The target is a helix-turn-helix transcriptional regulator from Mucilaginibacter, possibly just one domain: MANHKKAEFAATDQDLSMVAKALSHPARIAIMRILAQHKHFTCGEIVEILPLAQPTVSHHLKELMDARLITVAIDGKKSLYDVNWPTWNRYTAQFENMLSAINNAEQKVG

The starting binder is a 118-residue nanobody: QVQLVESGGGLVRPGGSLRLSCAASGSVSSIRLAGWYRQAPGKQRELVARILSSGTAAYADSVKGRFTISRDNAKNAVYLQMNSLKPEDTAVYYCNAFIDSREEFEYWGQGTQVTVSS

The binder begins against target residues I34, E45, E48 and I49 in helices, and H38 through F41 in a loop. Numbering runs sequentially along each chain, without an antibody scheme. Every structure and binding change here is a computational prediction, not an observation. Each trial is compared with the parent sequence, the best design so far.

## Trial 1

Problem: Binder L33 (CDR1) packs against target F41, E45 and I49, and binder F98 (CDR3) against target H38 and I49. How does binding shift with L33Y and F98N?

Solution: Predicted binding drops sharply, with no reliable pose. Both nonpolar contacts with target I49 change, so neither substitution can be blamed alone.

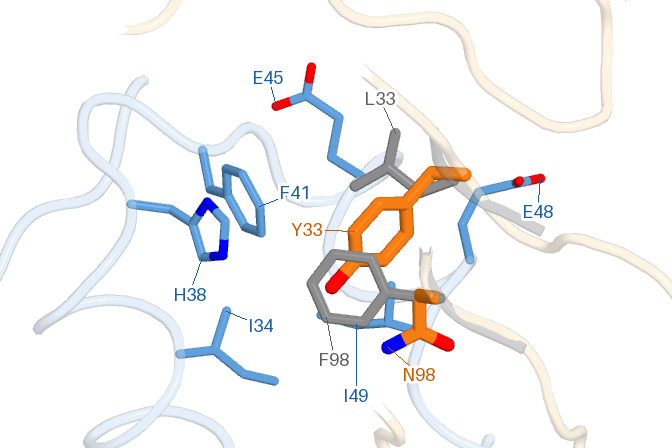
L33Y and F98N overlaid on the parent pose near target H38, F41 and I49, with old side chains gray, new ones orange and target residues blue. These views use one predicted model apiece and draw its polar contacts as dashes; only those that persist from model to model count as bonds in the text.

## Trial 2

Problem: Binder S53 (CDR2) hydrogen-bonds to target E48, while F98 lies against target H38 and I49. Should S53N with F98Y bind worse than the parent sequence?

Solution: Yes, it is predicted to bind worse. The pose is uncertain, leaving the separate effects of the amide and hydroxyl unknown.

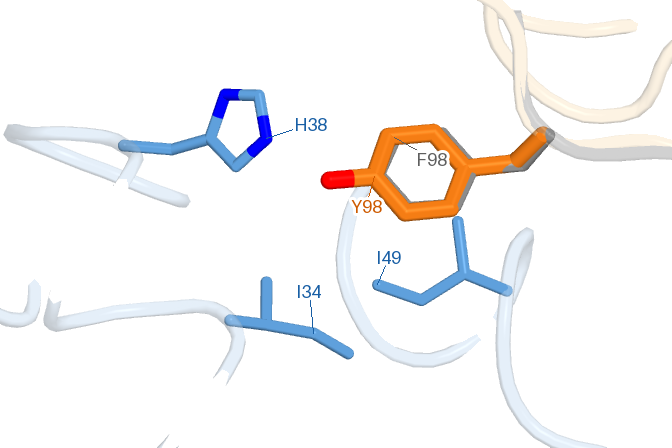
F98Y overlaid on the parent pose near target I34, H38 and I49.

## Trial 3

Problem: Binder R32 (CDR1) grazes target residues 48–50, L33 contacts target F41 and I49, and R50 (CDR2) forms a salt bridge with target E45. Do R32T, L33I and R50T together help, hurt or neither?

Solution: They hurt predicted binding badly, and no dependable pose emerges. Removing two positive charges beside an acidic helix may contribute.

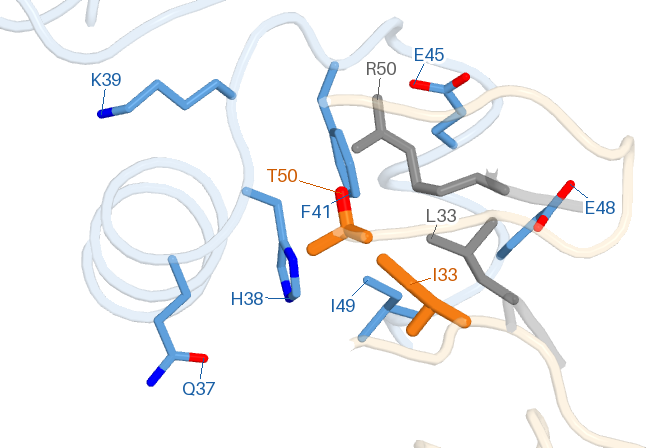
L33I and R50T near target F41, E45 and I49.

## Trial 4

Problem: Besides its packing, binder L33 makes a backbone hydrogen bond to target E48. What happens with L33I alone?

Solution: Predicted binding shifts downward, with an uncertain pose. Isoleucine is similarly hydrophobic but branches nearer the backbone, suggesting that shape matters here.

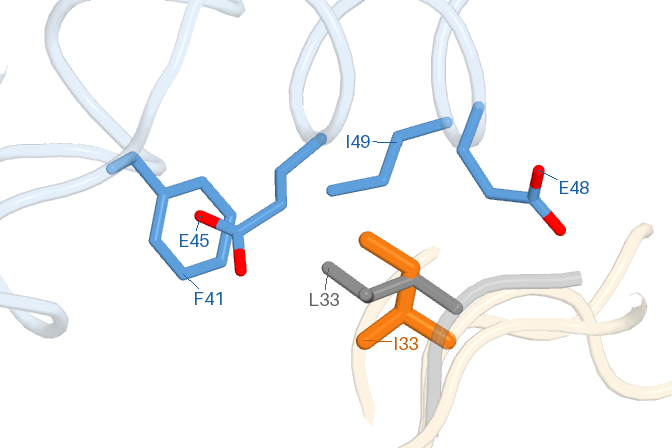
L33I near target F41, E45, E48 and I49.

## Trial 5

Problem: Binder R50 pairs with target E45, packs on target F41 and hydrogen-bonds to the target backbone at K39 and H40. Should R50D bind worse?

Solution: Yes, far worse in the prediction, and without a trustworthy pose. Aspartate probably cannot reach those partners and brings negative charge toward target E45.

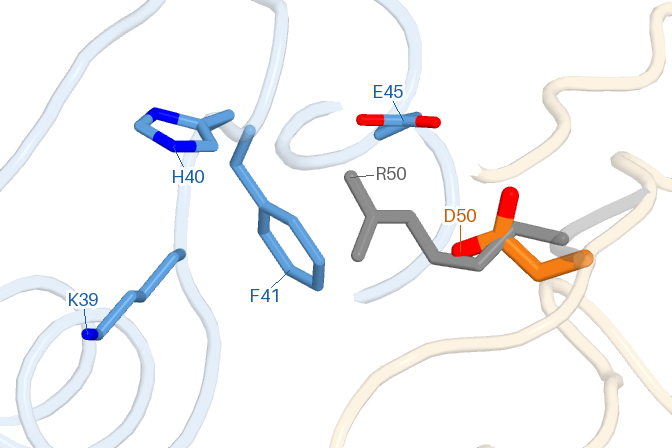
R50D overlaid on the parent pose near target K39, H40, F41 and E45.

## Trial 6

Problem: Binder R32 only brushes the target, whereas L33 and F98 both pack against target I49. How would you rate R32K, L33P and F98I together?

Solution: They hurt predicted binding greatly, leaving the pose unresolved. Proline cannot donate a backbone hydrogen bond and isoleucine lacks a ring, but neither effect is isolated.

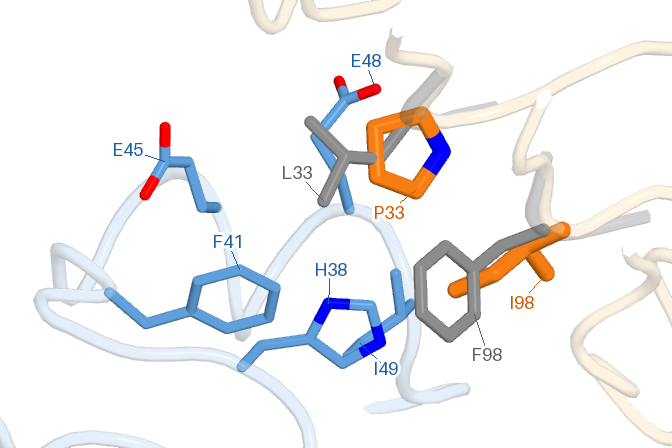
L33P and F98I overlaid on the parent pose near target H38, E48 and I49.

## Trial 7

Problem: Binder L33 and S53 both hydrogen-bond to target E48. Which way does binding move with L33H and S53G?

Solution: It moves downward in the prediction, with no firm pose. Polar histidine may suit target F41 and I49 poorly, though glycine could also contribute.

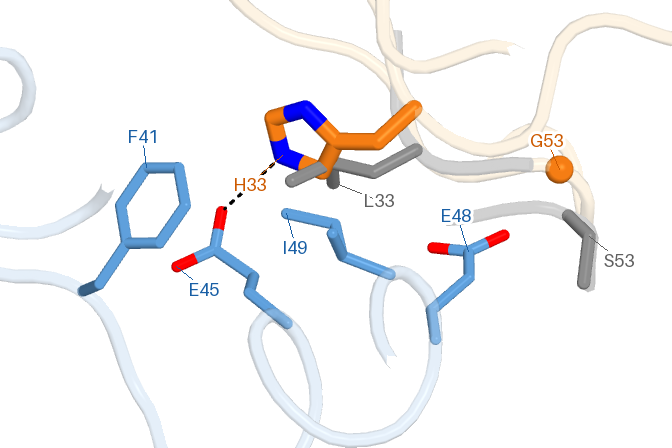
L33H and S53G near target F41, E48 and I49.

## Trial 8

Problem: Binder S53 bonds to target E48 through both backbone and side chain. Should S53I bind worse?

Solution: No, it is predicted to bind better, and S53I enters the parent sequence. I53 scarcely reaches target E48, but binder R32 now hydrogen-bonds to that residue's backbone, and framework L47 packs on target H38. The gain seems to come from the binder settling differently.

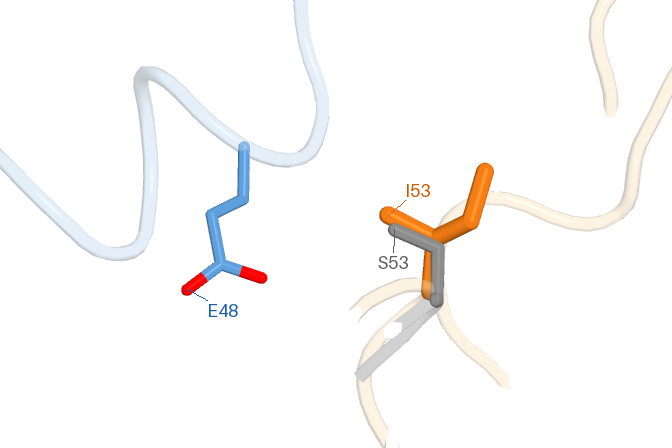
S53I beside target E48, with the old binder overlaid on the new pose.

## Trial 9

Problem: Binder R32 now holds the target E48 backbone and packs on target I49, while G35 (CDR1) grazes target H38. Do R32E and G35V help, hurt or neither?

Solution: They hurt predicted binding severely, with no credible pose. Glutamate may be repelled by target E48, and valine may crowd target H38.

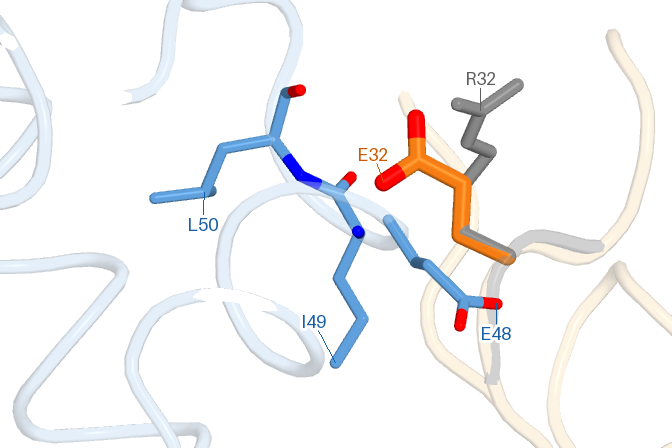
R32E overlaid on the parent pose near target E48, I49 and L50.

## Trial 10

Problem: Binder L33 now sits against target H38, F41 and I49, with G35 just reaching H38. How does binding shift with L33K and G35L?

Solution: Predicted binding falls steeply, and the pose is uncertain. Either a charge in this largely nonpolar patch or bulk replacing glycine could be responsible.

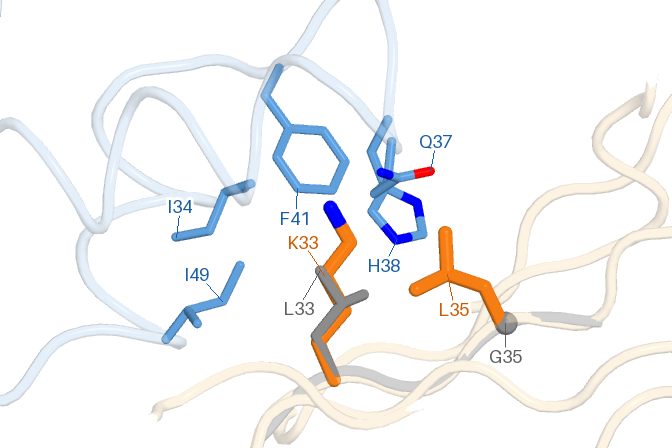
L33K and G35L overlaid on the parent pose near target H38, F41 and I49.

## Trial 11

Problem: Binder D100 and S101 (CDR3) make no lasting target contact. Should D100L with S101E bind worse?

Solution: No, the model favors it, and both substitutions join the parent sequence. L100 packs on target P51, while E101 finds no steady partner. The new hydrophobic contact is a plausible reason, although it is not tested alone.

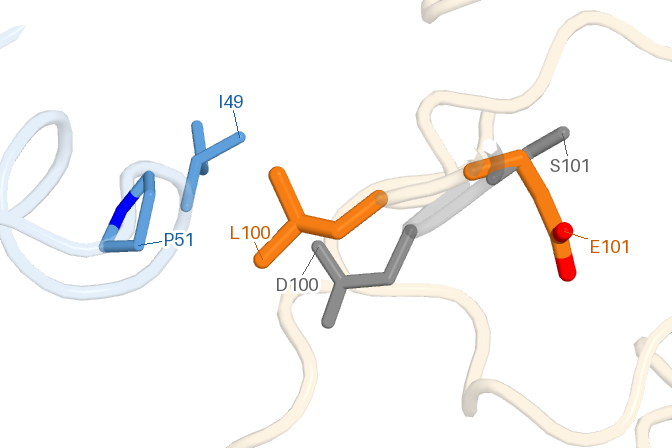
D100L and S101E near target I49 and P51.

## Trial 12

Problem: Binder T56 (CDR2) has no steady partner on the target. Is T56K helpful, harmful or neutral?

Solution: It is about neutral in the prediction and is not adopted. K56 forms a salt bridge with target E45, perhaps adding little because binder R50 already pairs with that glutamate.

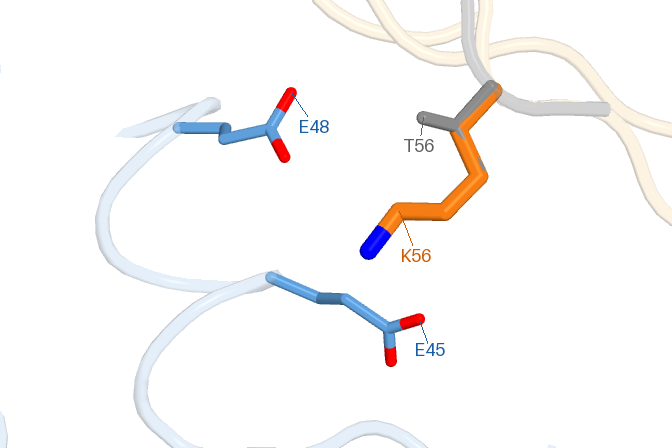
T56K near target E45 and E48.

## Trial 13

Problem: Neither binder T56 nor I99 (CDR3) touches the target consistently. Does binding shift with T56K and I99L?

Solution: Predicted binding stays about level, and the parent sequence stands. K56 only skims target E45 and E48, and L99 gains no steady contact, so little changes at the interface.

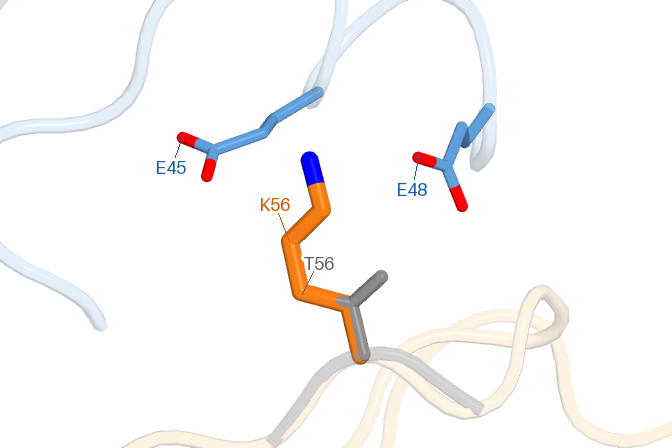
T56K near target E45 and E48.

## Trial 14

Problem: Binder R50 contacts target H38, K39 and F41 and pairs with target E45, while I99 has no steady partner. Should R50G with I99L bind worse?

Solution: Yes, it is predicted to bind far worse, with no reliable pose. Since I99L seems harmless in trial 13, losing the arginine is the likelier cause.

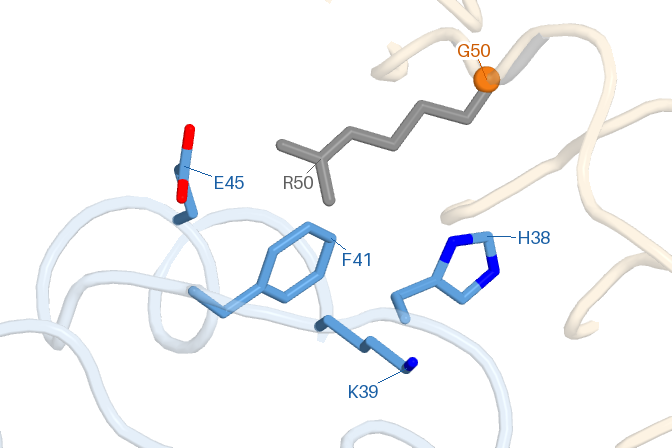
R50G overlaid on the parent pose near target H38, K39, F41 and E45.

## Trial 15

Problem: Binder R32 holds the target E48 backbone, F98 now packs on target R33, I34 and Q37, and F105 (CDR3) covers target A30, I34, I49 and L50. How do you rate R32I, F98L and F105Y together?

Solution: They hurt predicted binding heavily, leaving the pose in doubt. A lost hydrogen bond donor, a lost ring or a hydroxyl on a hydrophobic surface could each contribute.

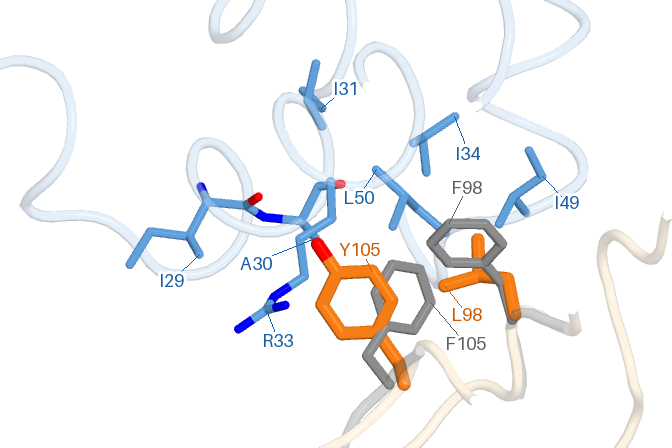
F98L and F105Y overlaid on the parent pose near target A30, R33, I34 and I49.

## Trial 16

Problem: Binder R50 reaches target H38, K39, F41 and E45, while T56 and A57 (CDR2) lack steady contacts. How does binding shift with R50G, T56K and A57T?

Solution: Predicted binding shifts upward, and all three enter the parent sequence. G50 only grazes target H38, K56 bridges to target E45, T57 has no steady partner, and binder L52 gains packing on target F41. Set beside trial 14, this suggests that lysine takes over the charge pairing while glycine makes room, though T57 may also matter.

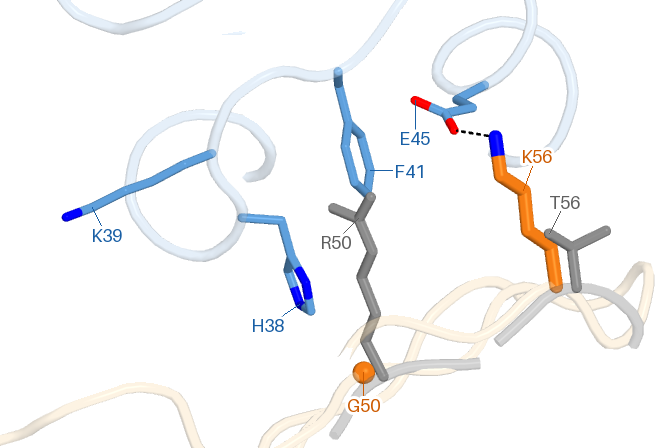
R50G and T56K near target H38, F41 and E45.

## Trial 17

Problem: Binder R32 contacts target E48 and I49, G50 brushes target H38, and L52 (CDR2) packs on target F41, E45, E48 and I49. Should R32W, G50K and L52W together bind worse?

Solution: Yes, far worse by prediction, with no convincing pose. Three larger side chains may overcrowd the interface.

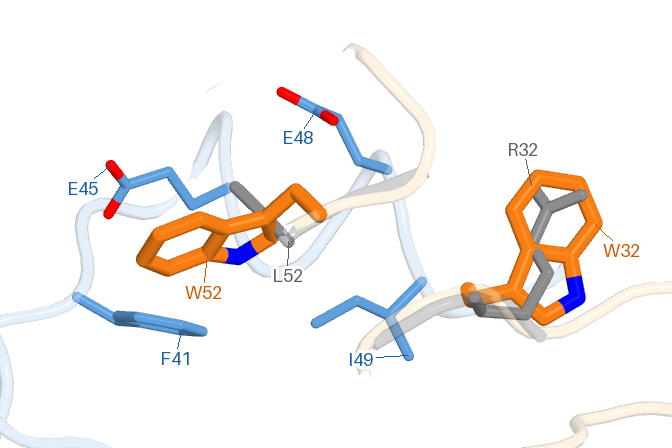
R32W and L52W overlaid on the parent pose near target F41, E48 and I49.

## Trial 18

Problem: Binder G50 lightly meets target H38, and F98 rests on target R33, I34 and Q37. Do G50R and F98Y help, hurt or neither?

Solution: They hurt predicted binding and are not kept. R50 packs on target H38 and F41 without pairing with E45. Y98 hydrogen-bonds to the target R33 backbone, and binder N96 to target H38. However, binder L52 loses target F41, and binder E106 loses its hydrogen bond to target Q37. These losses may outweigh the gains.

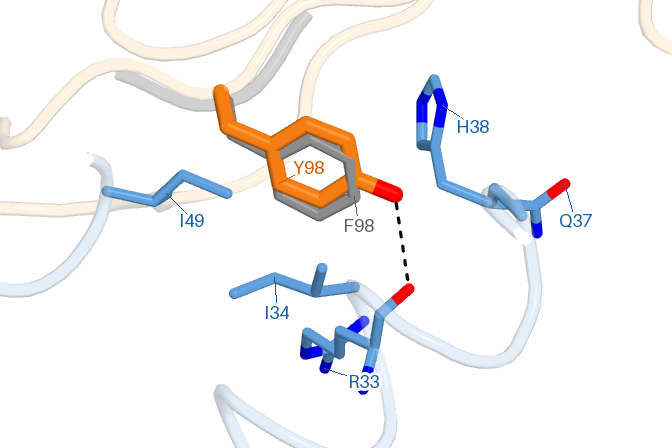
F98Y near target R33, I34, Q37 and H38.

## What the target wants

The best design, from trial 16, carries R50G, S53I, T56K, A57T, D100L and S101E. It has a confidently modelled interface and is predicted to bind far better than the start: QVQLVESGGGLVRPGGSLRLSCAASGSVSSIRLAGWYRQAPGKQRELVAGILISGKTAYADSVKGRFTISRDNAKNAVYLQMNSLKPEDTAVYYCNAFILEREEFEYWGQGTQVTVSS

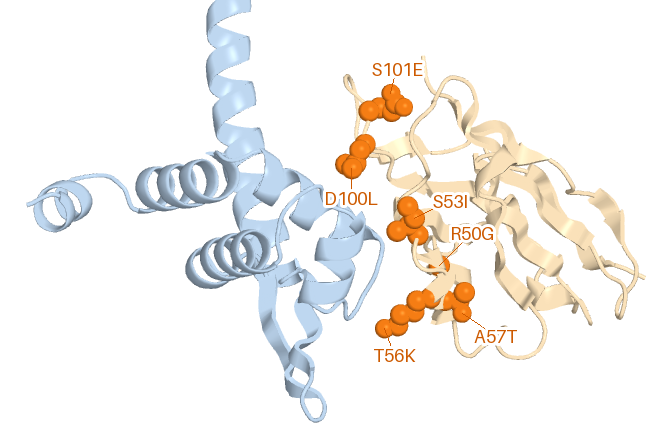
The final complex, with the target pale blue, the binder pale orange and the substituted side chains as orange spheres.

The predictions favor hydrophobic coverage: binder L33 and L52 on target F41 and I49, F98 and F105 around target I34, and L100 on target P51. The framework contributes too, with L47 on target H38, and Y37 and W108 on target Q37.

Polar contacts surround this core. Binder R32 and S54 hydrogen-bond to target E48, and binder E106 engages target R33 and Q37. Target E45 appears to want one positive partner, from binder position 50 or 56, with the best design combining G50 and K56. At binder position 53, isoleucine is favored over serine despite making little contact.

The predictions argue against aspartate at binder position 50, removing R50 without a replacement charge, and even the mild L33I. Replacing binder R32, G35, L52, F98 or F105 also fares poorly, but only in combinations, so those warnings are less certain.